Biochemist: The target is the phage gp6-like head-tail connector protein: MGLLETVKKSLLIPLSENYADDELNNHILACKNLLITTGIKPEVANSHPIAHSLVVIYCKTFFGFKSDGSVKELPKSFEMLLNQLALSSGDSYVSE

The starting antibody Fv is: VH: QVQLQQSGPRLVRPSQTLSLTCAISGDSITSFGITWSWIRQSPSRGLEWLGRTQKVGRWRNEYAVSVKSRITVNPDTSRNQFTLQLNSVTPEDTALYYCARDNLAQRVGAFDYWGQGTLVTVSS VL: QSALTQPASVSGSPGQSITISCTGTSSDVGFQNAVTWYQQHPDKAPKVLLYYVNKRPSGVSSRFSGSKSGNTASLTISGLQAEDQADYHCSSLADDGRVVFGGGTKLTVL

The predicted pose of the binder on its target:
């Protein structure tokens, strides 16, 4: 089962319904690029279970068909999981 | 409204260090999902991303390969600003320098706010 | 040399459509790389026209559109107008998390 299908299931969108696919694929790519920008290697961003969880959280946060005009923010759990993934993957960063 | 205000000397002698400051208003340098970059522009090289700082748990920096050995980008949370230090400059470092913001949580890869630009000349 | 290749200049007449290309390696401008296009008028900072290849920010005309195929991203300006005369830059988030820019394209409206 691909990542788009996993995201659709988490949003309770039938897999046969395609109306959200373009938006969701854009969010999936945006989240992967966010992970890479924070220092996570591409192979980790594409395959690691925590990275998949981050993509699902990202999509659930920003899937916008219900937007009331408010600014959406990623939950604290996203930040915590991202920090955990970044530490476990070992990448360049400035220490304190 | 987010604004980025640059300051620093406009003339630097070869072999010295180029130092610029970018002060942030309307946002916090510690905001999650935001990166703070330095970008320069010259007729011969066009736009060139130099590096960034961001807070992801801890402060994390990333630098362009071309300048990695000479560059430091430092955040200053108490003044809500960040600096560029580029060591051992040559005339090839003459350029228009910008600071810029990328909001990874909304528009990954798009610098949505830019400073006013500082033309730095490296000459004796 | 710029990491991404753009034509140095393009020109068109008012009302025409023009396309500016931006080509790189698969690690720079491949399927998974976010591509941004900027417009820059003289003495001004670049302004975002498109992000994520083809998304327009609020306030950007629908005359600007984007696409990507293979390792080439494209910006298309339809209904060319005099005020479109400017420099156009592409950028990408590369696979290693660094940002790379194209060399820029000067658009002249004749």

Structural biologist: Every structure and binding outcome here is computed, not measured.

Biochemist: Numbering each chain sequentially, what does heavy-chain V108F do?

Structural biologist: Val108 rests against target Asn33. The variant is level with the start by the score, so the start remains our template. The ring reaches target Asn26, Leu29 and Ala30, but the binder shifts and heavy-chain Phe32 loses some packing, perhaps cancelling the gain.

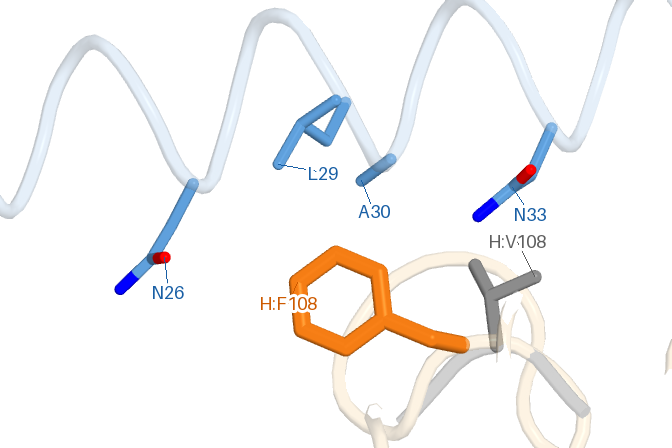
Heavy-chain V108F, old side chain gray and new orange, with target Asn26, Leu29, Ala30 and Asn33 in blue. Here and below, any dashes link polar atoms that lie close in one sampled model; a bond that most other predictions lack is treated as absent in the text.

Biochemist: And heavy-chain L104F?

Structural biologist: Leu104, in CDR-H3, lies against Leu34 and Thr37 on a target helix. This swap is superior by the score and becomes the template. Phenylalanine keeps both contacts and adds target Thr38, possibly covering the patch better.

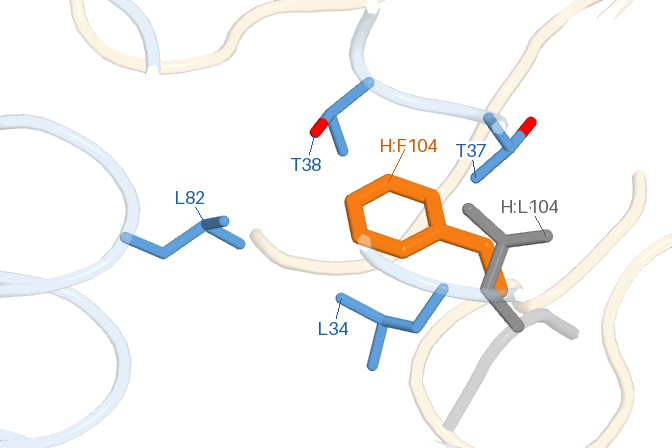
Heavy-chain L104F with target Leu34, Thr37 and Thr38.

Biochemist: What about heavy-chain F104I?

Structural biologist: Phe104 covers target Leu34, Thr37 and Thr38. By the score, isoleucine is superior, and it is carried forward. It gives up Thr38, while heavy-chain Gln54 gains a hydrogen bond to the target's Thr37 backbone. Fit may matter more than size.

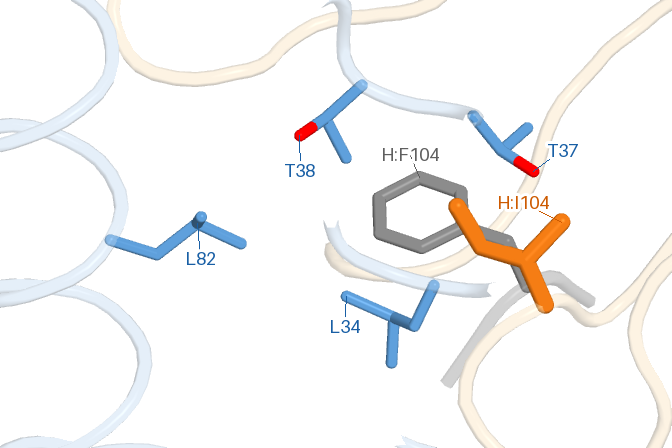
Heavy-chain F104I with target Leu34, Thr37 and Thr38.

Biochemist: How does heavy-chain F32Y fare?

Structural biologist: Phe32, in CDR-H1, contacts target Phe78, Glu79 and Leu82. Tyrosine is inferior by the score. It trades Leu82 for target Leu74, and the heavy-chain Gln54 bond disappears. Its hydroxyl may suit this largely greasy patch poorly.

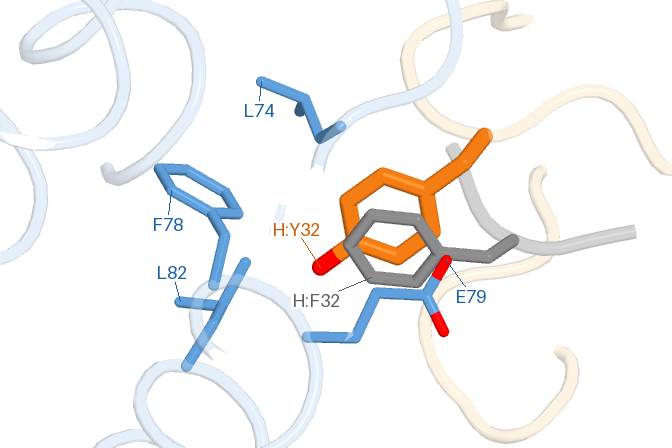
Heavy-chain F32Y with target Leu74, Phe78, Glu79 and Leu82.

Biochemist: Heavy-chain R58Y?

Structural biologist: Arg58, in CDR-H2, leans on target Leu87. The score rates this variant inferior. Tyrosine only grazes target Ala86, and the heavy-chain Gln54 bond is lost. A rigid ring probably cannot follow arginine's flexible path.

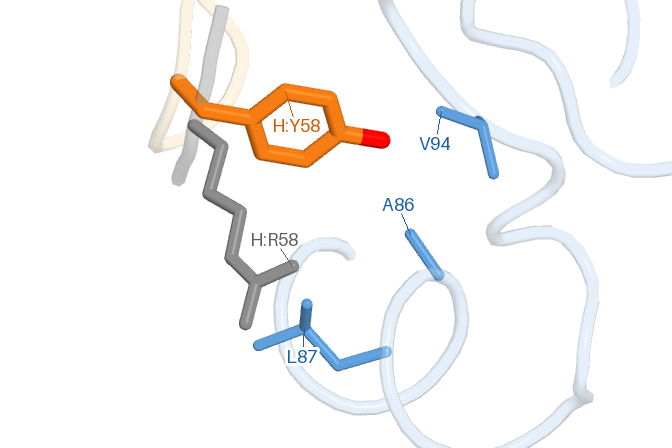
Heavy-chain R58Y with target Ala86 and Leu87.

Biochemist: What happens with light-chain G97K?

Structural biologist: Gly97, in CDR-L3, just brushes target Ile36 and Thr37. Lysine is inferior by the score. It packs against both, but heavy-chain Arg52 loses its hydrogen bond to the target's Thr37 backbone. Accommodating a long, charged side chain here may be costly.

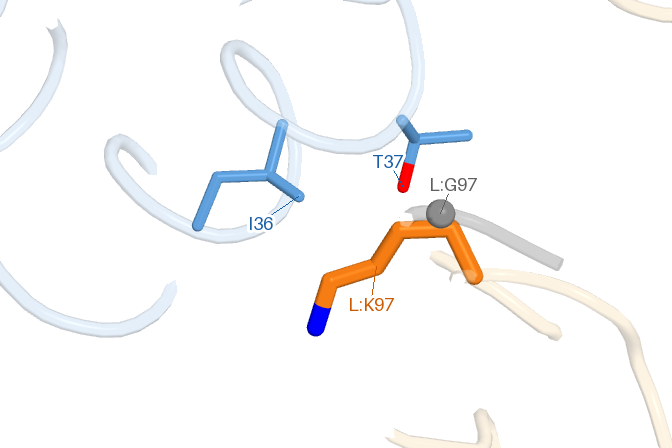
Light-chain G97K with target Ile36 and Thr37.

Biochemist: And heavy-chain G57R+N61P?

Structural biologist: Gly57 bonds through its backbone to target Asn83, and Asn61 skims target Val94. Together the swaps are inferior by the score. Arg57 meets target Asn83, Leu87 and Tyr93 without that hydrogen bond, while Pro61 hardly reaches Tyr93. Either losing glycine or adding proline could strain the loop.

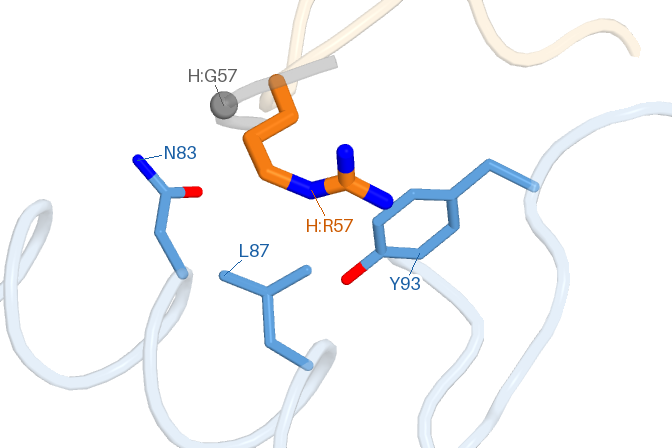
Heavy-chain G57R with target Asn83, Leu87 and Tyr93.

Biochemist: What about heavy-chain N61R?

Structural biologist: Asn61 has only that faint contact with target Val94. The score is essentially unchanged, and the template stays. Arginine brushes target Ser92, Tyr93 and Val94, probably too lightly to matter.

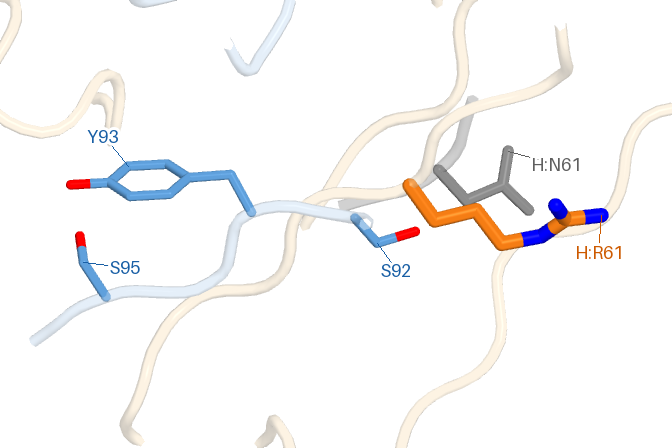
Heavy-chain N61R with target Ser92 and Tyr93.

Biochemist: Heavy-chain I104Y?

Structural biologist: Ile104 sits on target Leu34 and Thr37. Tyrosine is comparable by the score, so isoleucine stays. Like phenylalanine, it reaches target Thr38 but goes without the heavy-chain Gln54 bond. Heavy-chain Arg60 gains packing on target Tyr93, which may compensate.

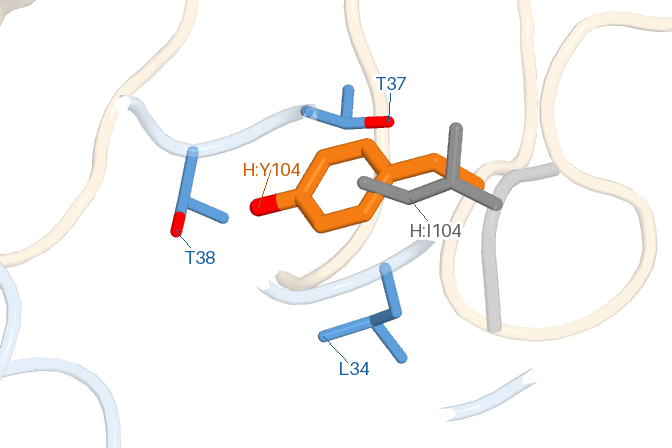
Heavy-chain I104Y with target Leu34, Thr37 and Thr38.

Biochemist: How does heavy-chain R52L+V108W do?

Structural biologist: Arg52 bonds to the target's Thr37 backbone, and Val108 touches target Asn33 and Leu34. This variant is far inferior by the score. Leu52 makes no lasting contact, Trp108 keeps only Asn33, and the heavy-chain Gln54 bond goes, although heavy-chain Arg60 picks up Thr37. Lost hydrogen bonds, added bulk or both could be responsible.

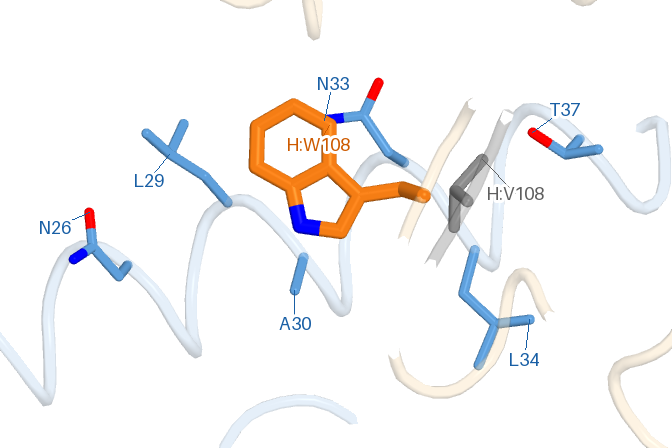
Heavy-chain V108W with target Asn33, Leu34 and neighbours.

Biochemist: Light-chain P57A?

Structural biologist: Pro57, in CDR-L2, has no stable contact with the target. The variant roughly ties by the score and is not kept. Alanine makes no contact either, which likely explains the tie.

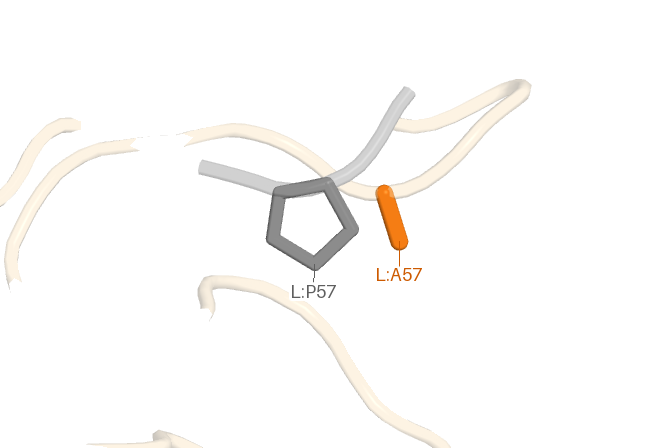
Light-chain P57A, with no target residue close enough to draw.

Biochemist: What does heavy-chain I104Q do?

Structural biologist: Ile104 offers a nonpolar surface to target Leu34 and Thr37. By the score, glutamine is inferior. It keeps both, adding target Asn33 and a backbone bond to target Tyr58, but heavy-chain Gln54 and Gly57 lose their hydrogen bonds. A polar amide probably suits this patch less well.

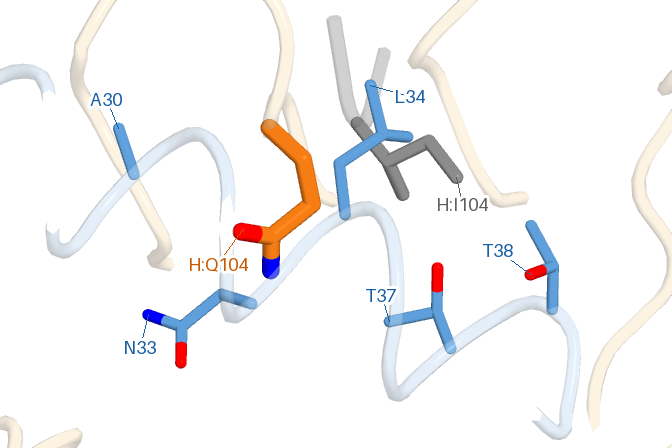
Heavy-chain I104Q with target Asn33, Leu34 and Thr37.

Biochemist: And light-chain G97T?

Structural biologist: Gly97 scarcely meets target Ile36 and Thr37. Threonine comes out level by the score, so glycine stays. Like lysine, it packs against both and costs the heavy-chain Arg52 bond. That suggests lysine's penalty involves its length or charge, beyond the lost bond.

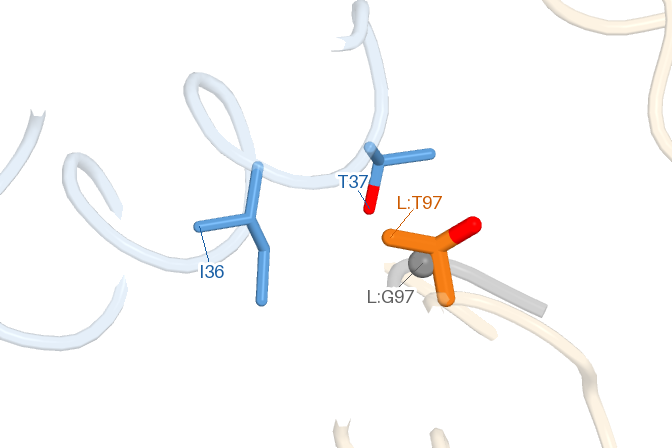
Light-chain G97T with target Ile36 and Thr37.

Biochemist: What about heavy-chain R58K + light-chain L93T?

Structural biologist: Arg58 contacts target Leu87, and Leu93 contacts target Asn33. The score hardly moves, and the template stands. Lys58 keeps Leu87 and adds target Tyr93, whereas Thr93 only grazes target Thr37. A gain may be offsetting a loss.

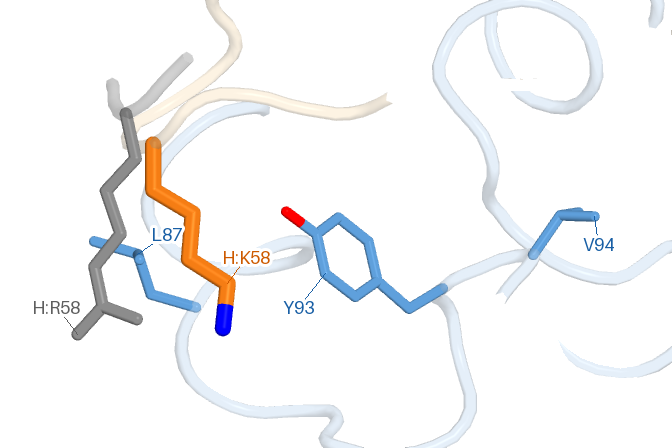
Heavy-chain R58K with target Leu87 and Tyr93.

Biochemist: Heavy-chain Q106R + light-chain A94Y?

Structural biologist: Gln106 lies against target Phe62 and bonds to the target's Lys72 backbone, while Ala94 brushes target Ile36. The pair is superior by the score and becomes the template. Both new residues keep the same contacts, but light-chain Phe31 now packs against target Ile36 and Pro42, and light-chain Gln32 against target Leu29. CDR-L1 may be settling better, though neither swap can be credited alone.

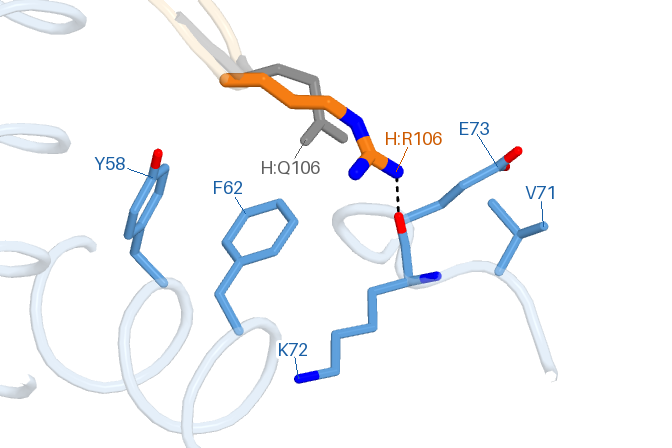
Heavy-chain Q106R with target Phe62, Lys72 and neighbours.

Biochemist: And heavy-chain I104L + light-chain Q32N?

Structural biologist: Ile104 touches target Leu34 and Thr37, while Gln32 rests on target Leu29 and hydrogen-bonds to target Asn33. By the score, the variant is far inferior. Leucine keeps its predecessor's partners, but the shorter Asn32 loses Leu29 and the bond, merely packing against Asn33. Light-chain Leu93 also lets go of that residue. Leucine has already ranked below isoleucine, so both swaps may contribute.

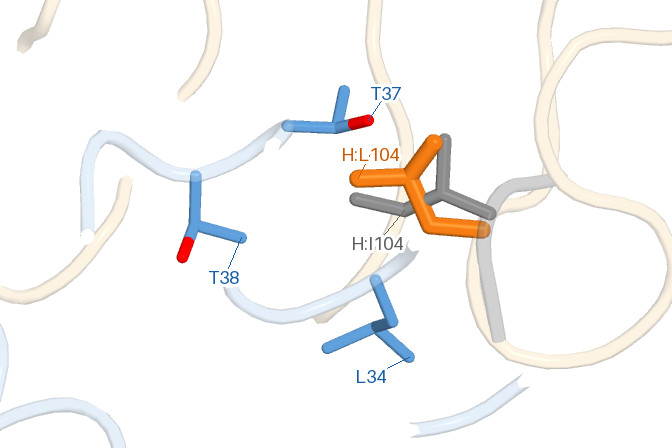
Heavy-chain I104L with target Leu34, Thr37 and Thr38.

Biochemist: How does light-chain Y94R fare?

Structural biologist: Tyr94 only skims target Ile36. Arginine is about equal by the score, so tyrosine stays. The contact remains faint, suggesting a tolerant position, although the heavy-chain Gln54 bond is lost.

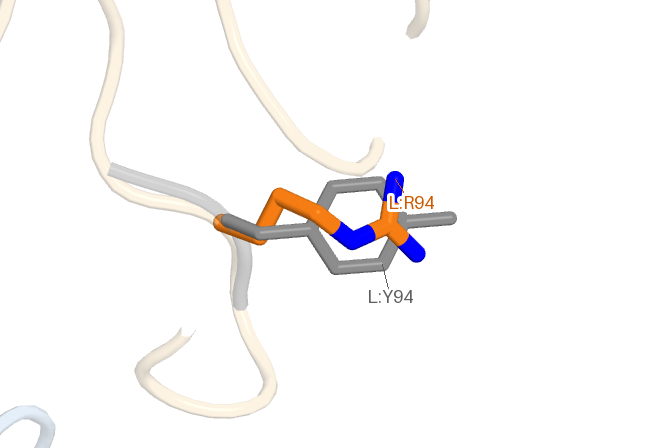
Light-chain Y94R, with no target residue close enough to draw.

Biochemist: Which design is best overall?

Structural biologist: The one carrying heavy-chain L104I+Q106R and light-chain A94Y. It is far superior to the start by the score, and its interface is predicted with confidence: VH: QVQLQQSGPRLVRPSQTLSLTCAISGDSITSFGITWSWIRQSPSRGLEWLGRTQKVGRWRNEYAVSVKSRITVNPDTSRNQFTLQLNSVTPEDTALYYCARDNIARRVGAFDYWGQGTLVTVSS VL: QSALTQPASVSGSPGQSITISCTGTSSDVGFQNAVTWYQQHPDKAPKVLLYYVNKRPSGVSSRFSGSKSGNTASLTISGLQAEDQADYHCSSLYDDGRVVFGGGTKLTVL

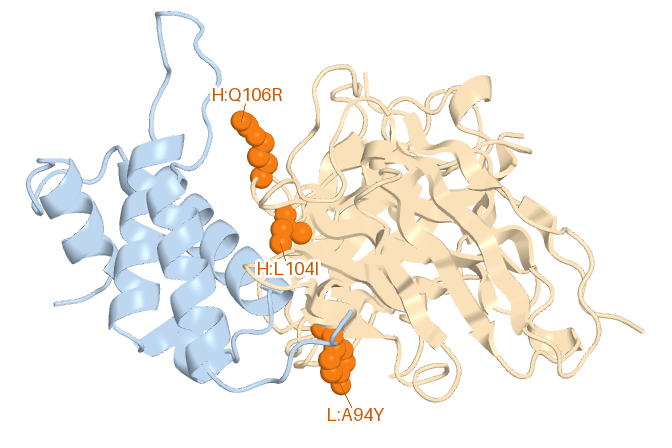
The final complex, target pale blue and binder pale orange, with side chains that differ from the start as orange spheres.

Biochemist: So what does this target want from a binder?

Structural biologist: The predictions favor nonpolar packing surrounded by hydrogen bonds, many involving backbone. Against target Leu34 and Thr37, heavy-chain 104 does best with isoleucine or tyrosine. Heavy-chain 32 prefers phenylalanine to tyrosine beside target Phe78 and Leu82.

The favored model also keeps heavy-chain Arg52 bonded to the target's Thr37 backbone, heavy-chain Gly57 to target Asn83, and light-chain Gln32 to target Asn33, though these are replaced only in paired swaps. Heavy-chain Arg106, by target Phe62 and Lys72, is favored together with light-chain Tyr94.

The predictions argue against glutamine or leucine at heavy-chain 104, tyrosine at heavy-chain 58 and lysine at light-chain 97. Extra packing tends to bring no predicted benefit when it displaces existing hydrogen bonds.